The target is a BlaI/MecI/CopY family transcriptional regulator from Bacillota.

Target sequence: MKIEELPITELTIMKIIWDADRPMQLADIYAQTKDVYNKKWQYQTVSTYIRSLVRRGFLHMKQAGRAYDYTPAISEEAYLESIMGYMADFWGKKSLLCLASNLRENEQLTDEEIREIEEILDESEQQ

Starting binder sequence: MKEAFEMIRPFLRFLLLQSEPEFAEVVFFRLERVDEVEKGDSEASRKEAVEGIKEMILFMSGNLVLTDENGNSRKFKKKQ

Modelled complex:
């Protein structure tokens, strides 16, 4: 299943909810953006992000007393599998070497920058 | 250069999700910087591309360290 790529602000909201591993309410989510992630977002801004996530199918909204409980509609595992599938194709040592080689051939990096990358690659293999 | 950022952006999103909050804060800073320079100066774009590639290599060897905006180093620690 192809999962929509989220803007970084909305992804941060999802991280808070996925990490909690329990239903969360707007006030709790807002507090975490402020207290844990040091964001200066307004309460209404966080509310807008949450409504967007519900509309996009990332969150379920269910009334719980005087407030709404928000839970993931897309699991962290499903989202990570989408990203990890893409990463597995791109982030192996072979793929990074191909990227570096292409950048060298197209003169998009300097010789010094290429040497920096090669040095780190050599060091990582000696681990 | 577009090829490099197509790898770096998903990588940083993965780091954001998989890390403890303290490290995720540093990743947040990195993502904002990458978004800014991708649209801007080509020299800045080259610097960020090199840093992103080095970070991916260090991540694969278990040695990833990110530097926050104050110059402090934070070592990657996977959440639970």
């Amino acid at each position: 299943m192809k999962i929509e790529e989220l803007p970084i602000t909305e992804l941060t909201i999802m991280k808070i909810i996925w990490d909690a591993d329990r239903p969360m309410q707007l006030a709790d989510i807002y507090a975490q953006t402020k207290d844990v992630y040091n964001k200066k977002w307004q309460y209404q801004t966080v509310s807008t992000y949450i409504r967007s996530l519900v509309r996009r199918g990332f969150l379920h909204m269910k009334q719980a007393g005087r407030a709404y409980d928000y839970t993931p509609a897309i699991s962290e595992e499903a989202y990570l599998e989408s990203i990890m599938g893409y990463m597995a194709d791109f982030w192996g040592k072979k793929s990074l070497l191909c990227l570096a080689s292409n950048l060298r051939e197209n003169e998009q990096l300097t010789d010094e920058e290429i040497r920096e990358i090669e040095e780190i690659l050599d060091e990582s293999e000696q681990q | 250069m577009k090829e490099a950022f197509e790898m770096i952006r998903p990588f940083l999103r993965f780091l954001l999700l998989q890390s403890e909050p303290e490290f995720a804060e540093v990743v947040f800073f990195r993502l904002e910087r990458v978004d800014e320079v991708e649209k801007g100066d080509s020299e800045a774009s080259r610097k960020e591309a090199v840093e992103g590639i080095k970070e991916m290599i260090l991540f694969m060897s278990g040695n990833l360290v990110l530097t926050d905006e104050n110059g402090n180093s934070r070592k990657f620690k996977k959440k639970q």

All structures and binding effects described here are computed, not measured.

## Step 1: E32A

Is the E32A variant predicted to bind the target worse?

Result: Yes, worse. Binder Glu32, in helix 2, only grazes target Lys39, yet with alanine the complex has no reliable pose. Losing a negative charge near that lysine may matter more than the faint contact suggests.

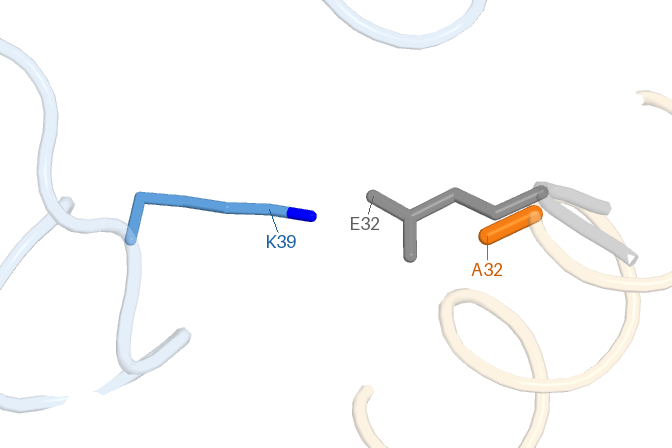
E32A beside target Lys39, with the old side chain gray, the new one orange and target residues blue. The close-ups each come from a single predicted structure, whose polar contacts are dashed; the text follows the consensus of the predictions, so the two can differ.

## Step 2: F11L/F14Q

What is the expected binding outcome of F11L/F14Q?

Result: Probably much diminished binding. In binder helix 1, Phe11 rests on target Trp91, and Phe14 on target Leu80, Met84 and Met87. The variant cannot be placed confidently, plausibly because a smaller side chain and a polar one cover this greasy surface poorly.

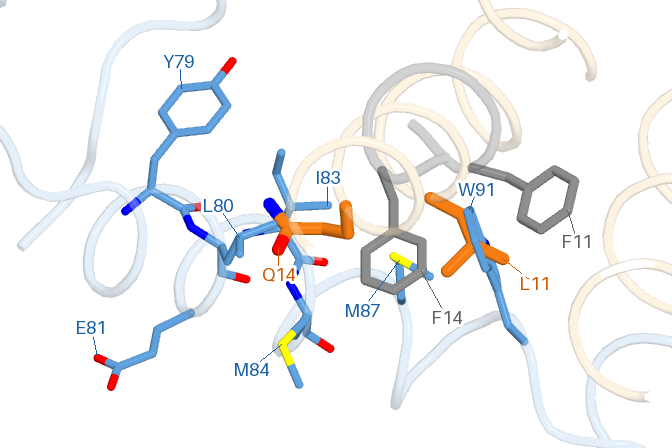
F11L/F14Q overlaid on the earlier pose, near target Leu80, Met84, Met87 and Trp91.

## Step 3: F28D/M60L

Is F28D/M60L predicted to harm or help the complex?

Result: Neither; roughly neutral, so the incumbent, the best design so far, stays. Binder Phe28 lies against target Ile8, Thr12 and Lys39, while aspartate hydrogen-bonds to Thr12, pairs with Lys39 and touches Tyr37. Binder Leu60 keeps methionine's contacts with target Gly92 and Lys93, trading Leu96 for Trp91. Some packing by binder Leu16 and Pro21 disappears, so gains and losses may cancel.

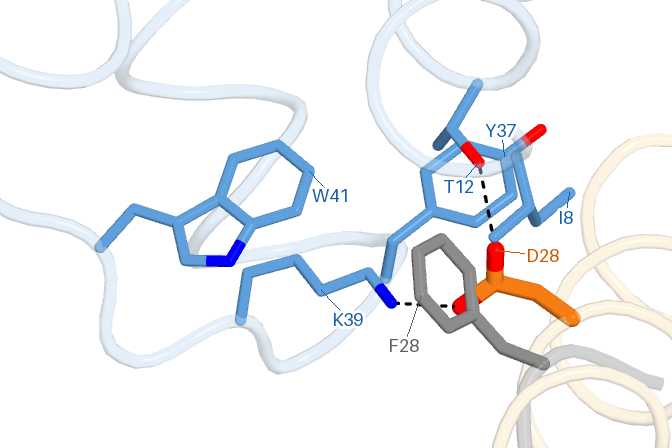
F28D among target Ile8, Thr12, Tyr37 and Lys39.

## Step 4: E3I

Is the E3I variant expected to bind the target worse?

Result: Yes, worse. In binder helix 1, isoleucine packs against target Leu99, which Glu3 only brushes. However, binder Met7 loses target Trp91, so the new hydrophobic contact may cost a more useful one.

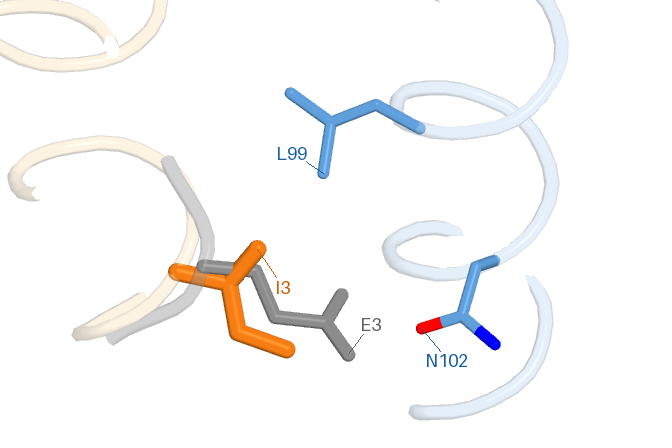
E3I near target Leu99 and Asn102.

## Step 5: E3M/K79R

What is the expected binding outcome of E3M/K79R?

Result: Probably much diminished binding. Binder Glu3 hardly reaches target Leu99, while the binder's loop residue Lys79 forms salt bridges with target Asp19 and Glu76, close to the like-charged Lys15. Arginine preserves the charge, yet no dependable pose emerges, and the contacts do not explain why.

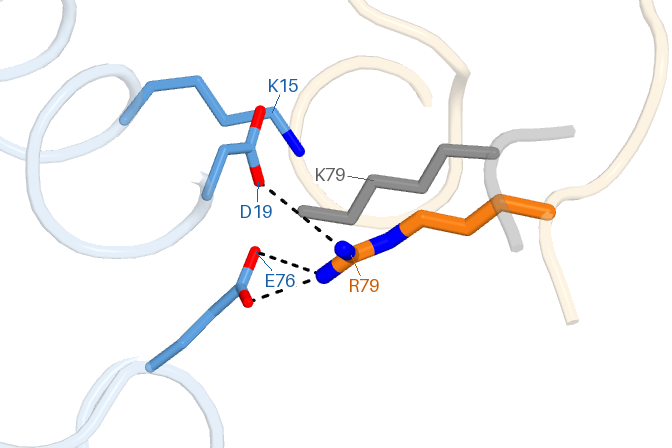
K79R near target Lys15, Asp19 and Glu76.

## Step 6: M60Q

Is M60Q predicted to harm or help the complex?

Result: Helpful, and the variant becomes the incumbent. Met60, in binder helix 3, leans on target Gly92, Lys93 and Leu96. Glutamine instead hydrogen-bonds to the backbone of target Trp91. An amide of similar length seems well suited to this loop's available backbone groups.

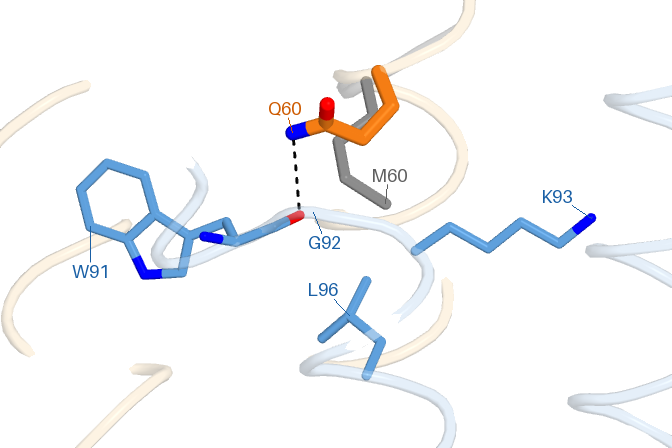
M60Q beside target Trp91, Gly92, Lys93 and Leu96.

## Step 7: S61L

Is the S61L variant predicted to bind the target worse?

Result: Yes, far worse. Ser61, in binder helix 3, makes only light contact with target Ser124, and leucine leaves the binding pose uncertain. This spot may not accommodate a larger, hydrophobic side chain.

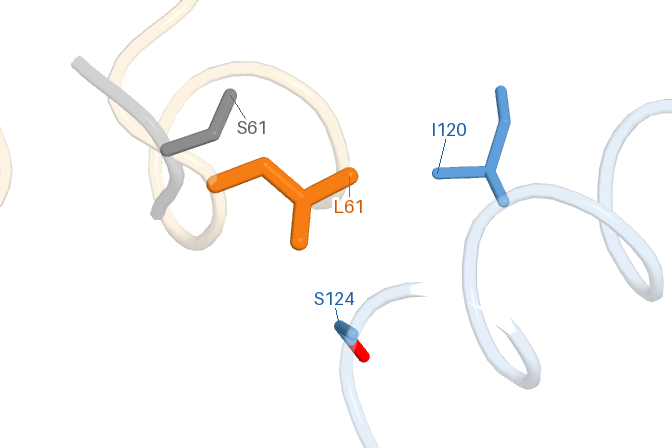
S61L near target Ile120 and Ser124.

## Step 8: R46W

What is the expected binding outcome of R46W?

Result: Probably much diminished binding. Arg46, in binder helix 3, touches target Leu109 and forms a salt bridge with Glu113. Tryptophan turns to target Leu103 and Asn106 instead. Binder Ile57 gains target Ile117, but binder Met1 loses target Gln108 and binder Val50 loses target Glu113. The new packing apparently cannot repay the lost charge pair and neighboring contacts.

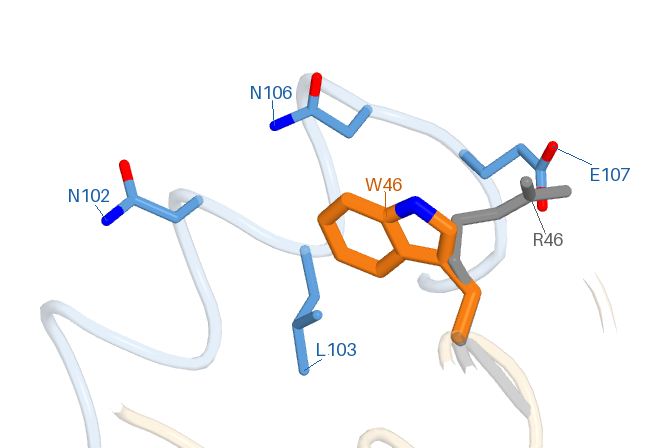
R46W near target Leu103 and Asn106, with the old binder overlaid on the new pose.

## Step 9: L17F/Q60D

Is L17F/Q60D predicted to harm or help the complex?

Result: Very harmful, with no trustworthy pose. Binder Leu17 nestles among target Leu11, Lys15, Trp18, Tyr79 and Leu80, where a ring might be cramped. Binder Asp60 is shorter than glutamine and lacks its hydrogen-bond donor, so it may lose the link to target Trp91. Either mutation could be responsible.

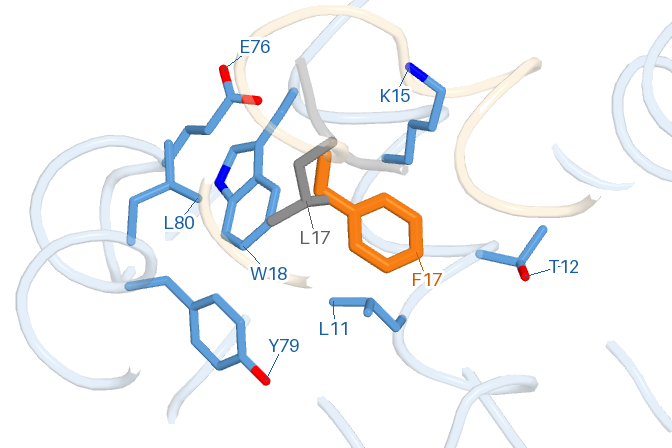
L17F overlaid on the earlier pose, among target Leu11, Lys15, Trp18, Tyr79 and Leu80.

## Step 10: P21G/F28W

Is the P21G/F28W variant expected to bind the target worse?

Result: Yes, far worse. In binder helix 2, Pro21 meets target Val36 and Tyr37, while Phe28 meets target Ile8, Thr12, Tyr37 and Lys39. The model finds no convincing arrangement for the variant. Glycine may loosen the helix, or tryptophan may crowd its site.

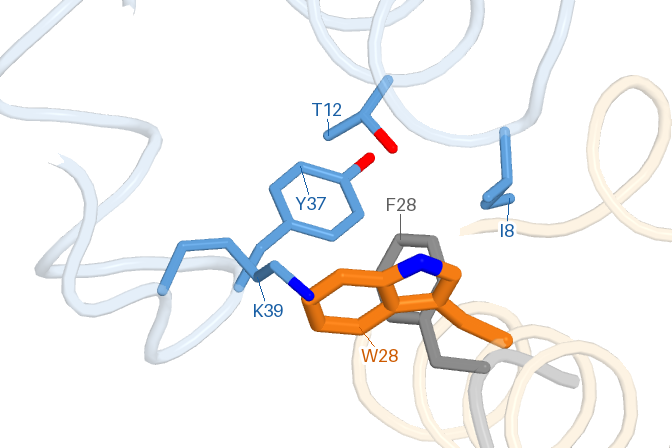
F28W among target Ile8, Thr12, Tyr37 and Lys39.

## Step 11: R46L/S61Y

What is the expected binding outcome of R46L/S61Y?

Result: Probably much diminished binding, with an unresolved pose. Binder Leu46 cannot keep arginine's salt bridge to target Glu113, and binder Tyr61 adds bulk near target Ser124. Both echo earlier unfavorable mutations, but their effects cannot be separated.

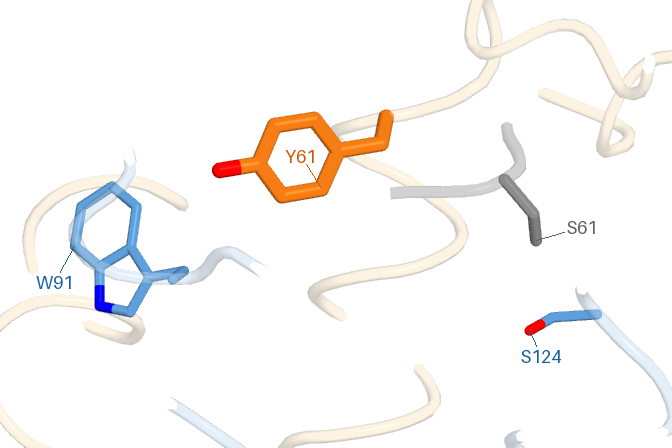
S61Y overlaid on the earlier pose, near target Trp91 and Ser124.

## Step 12: P21F/R46S

Is P21F/R46S predicted to harm or help the complex?

Result: Very harmful. A large ring replaces binder Pro21 beside target Val36 and Tyr37, and binder position 46 again loses the charge that pairs with target Glu113. No reliable pose remains, and either change could account for that.

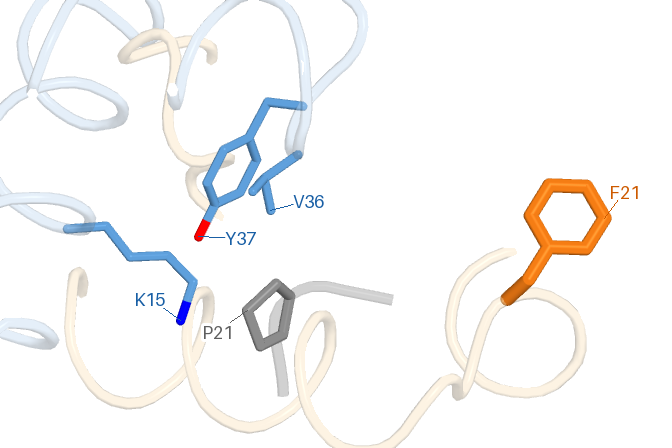
P21F overlaid on the earlier pose, near target Lys15, Val36 and Tyr37.

## Step 13: M7P/K54I

Is the M7P/K54I variant predicted to bind the target worse?

Result: Yes, far worse, and its placement is uncertain. Binder Met7 sits against target Phe90, Trp91 and Leu99, and proline may both remove that packing and distort helix 1. Binder Lys54 touches target Ile120 and pairs with Glu116, a salt bridge isoleucine cannot make.

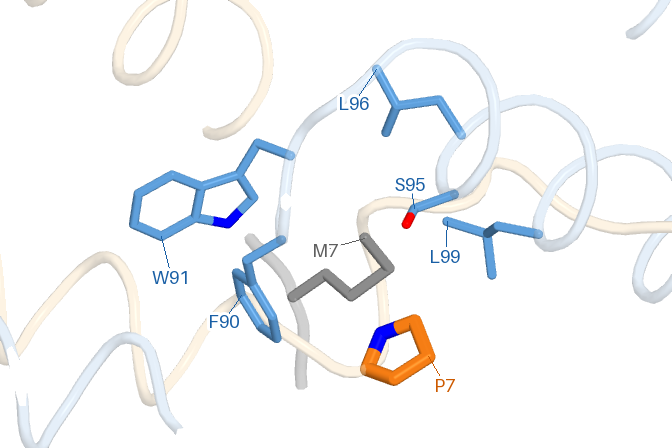
M7P overlaid on the earlier pose, near target Phe90, Trp91 and Leu99.

## Step 14: S19V/F28E

What is the expected binding outcome of S19V/F28E?

Result: Probably diminished binding. The binder's loop residue Ser19 hydrogen-bonds through its backbone to target Lys15, whereas valine makes no lasting contact. Binder Glu28 keeps target Ile8 and pairs with Lys39, but gives up Thr12 and Tyr37. Helix 1 gains some packing, yet binder Leu16 loses its bond to target Lys15, and binder Lys79 its bridge to target Glu76. These polar losses may dominate.

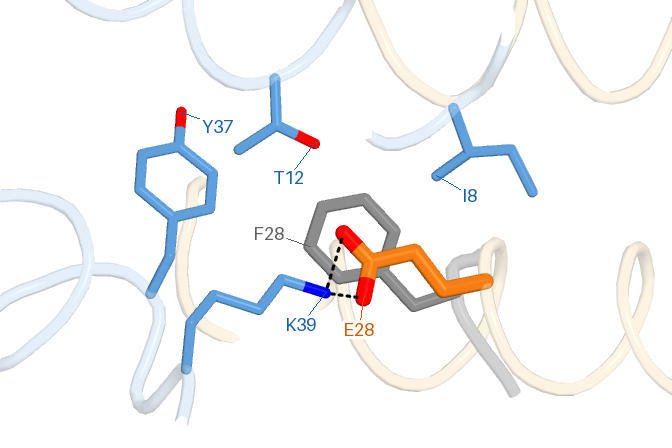
F28E among target Ile8, Thr12, Tyr37 and Lys39.

## Step 15: F28S/L31I

Is F28S/L31I predicted to harm or help the complex?

Result: Helpful, and both mutations join the incumbent. Binder Ser28 trades the ring's broad packing for a hydrogen bond to target Lys39, while binder Ile31 keeps leucine's contact with target Ile8. Binder Pro21 loses its contacts, but binder Arg9, Glu25 and Glu32 now engage target Glu5, Tyr37 and Ile8, respectively. Helix 2 may be settling differently, though neither mutation can be credited alone.

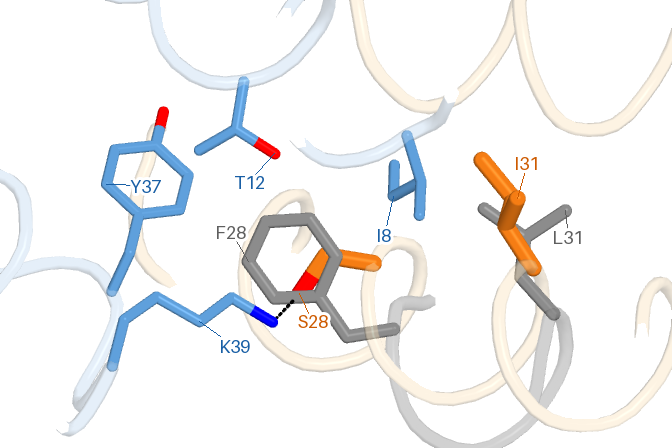
F28S/L31I near target Ile8, Thr12, Tyr37 and Lys39.

## Step 16: E6V/R9Y

Is the E6V/R9Y variant expected to bind the target worse?

Result: Yes, far worse, with no dependable pose. In binder helix 1, Glu6 only skims target Phe90, but Arg9 has a salt bridge to target Glu5. Tyrosine cannot replace that charge pairing, which is one possible cause.

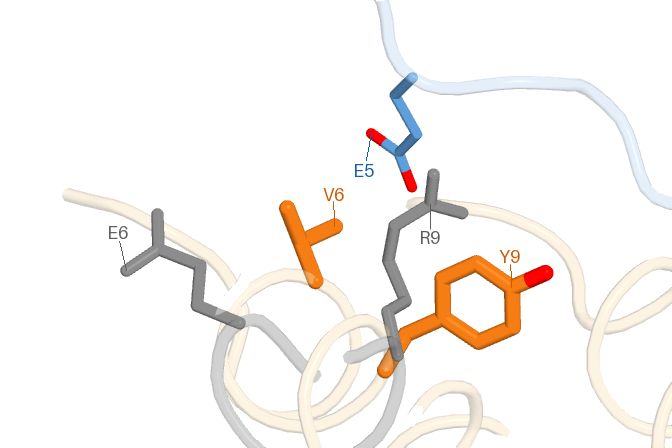
E6V/R9Y overlaid on the earlier pose, with target Glu5.

## Step 17: L16M/R46K

What is the expected binding outcome of L16M/R46K?

Result: Probably improved binding, so the pair is carried forward. Binder Met16 keeps leucine's contact with target Leu11 and backbone bond to Lys15, and extends its packing to Ile8, Thr12, Lys15 and Tyr37. Binder Lys46 stays positive but only brushes target Gln108 and Glu113, to which arginine is bonded. Binder Arg13 gains a bond to the target's Leu6 backbone, while binder Gln18 loses target Leu80. Methionine's flexible reach is a plausible, though unisolated, source of the gain.

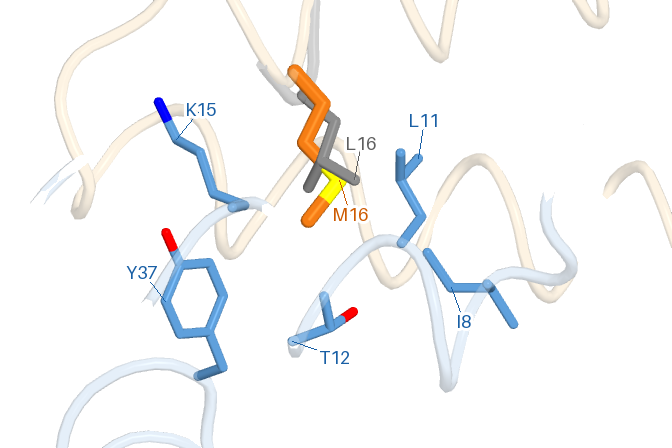
L16M among target Ile8, Leu11, Thr12, Lys15 and Tyr37.

## Step 18: M56I

Is M56I predicted to harm or help the complex?

Result: Very harmful. Met56, in binder helix 3, rests on target Leu96, and the isoleucine variant cannot be positioned with confidence. Both are hydrophobic, so the shorter, branched shape is the likely problem.

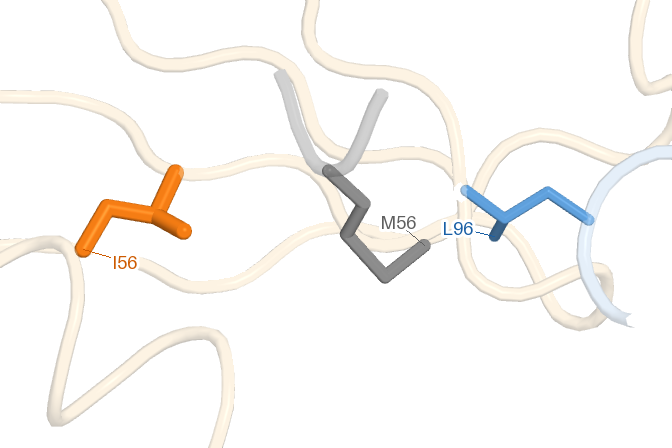
M56I overlaid on the earlier pose, beside target Leu96.

## Step 19: I57E

Is the I57E variant predicted to bind the target worse?

Result: Yes, far worse. Binder Ile57 fits against target Leu96, Ile120 and Leu121. Glutamate leaves no credible pose, probably because burying a charge among these hydrocarbon side chains is costly.

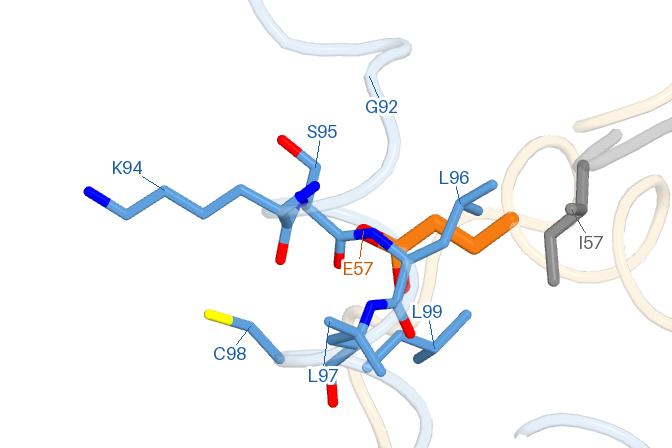
I57E overlaid on the earlier pose, near target Ser95, Leu96 and Leu99.

## What the predictions favor

The best design carries L16M/F28S/L31I/R46K/M60Q. It has a confidently modelled interface and is predicted to bind far better than the start.

Final binder sequence: MKEAFEMIRPFLRFLMLQSEPEFAEVVSFRIERVDEVEKGDSEASKKEAVEGIKEMILFQSGNLVLTDENGNSRKFKKKQ

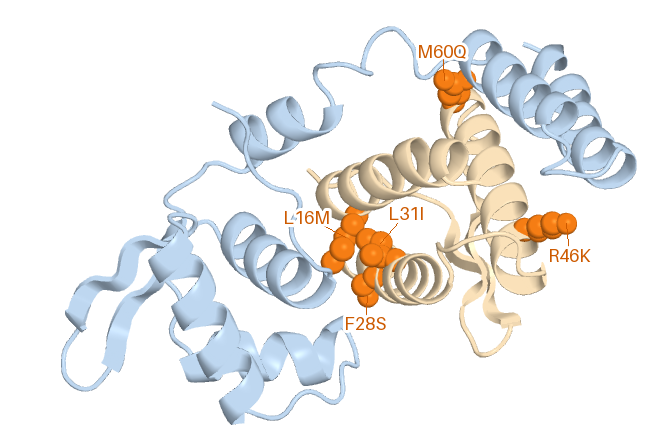
The whole final complex, with the target pale blue, the binder pale orange and side chains that differ from the start as orange spheres.

The predictions favor well-fitted hydrophobic side chains on two binder helices. In helix 1, Met7, Phe11 and Phe14 cover target Leu99, Trp91, Leu80 and Met84, while Met16 and Leu17 fill the surface around target Leu11 and Lys15. In helix 3, Met56 and Ile57 meet target Leu96, Ile120 and Leu121.

Around these, the favored designs offer polar partners: binder Gln60 for the target's Trp91 backbone, and binder Ser28 and Glu32 for target Lys39. Binder Arg9 and Arg13 pair with target Glu5, binder Lys54 with target Glu116, and binder Lys79 with target Asp19 and Glu76. Binder position 46 fares best when positive, even without a firm salt bridge.

In the binder, the predictions argue against bulk at 61, a charge at 57 and isoleucine at 3 or 56. Proline at 7 and replacements of Pro21 are also suspect, though they appear only alongside other mutations.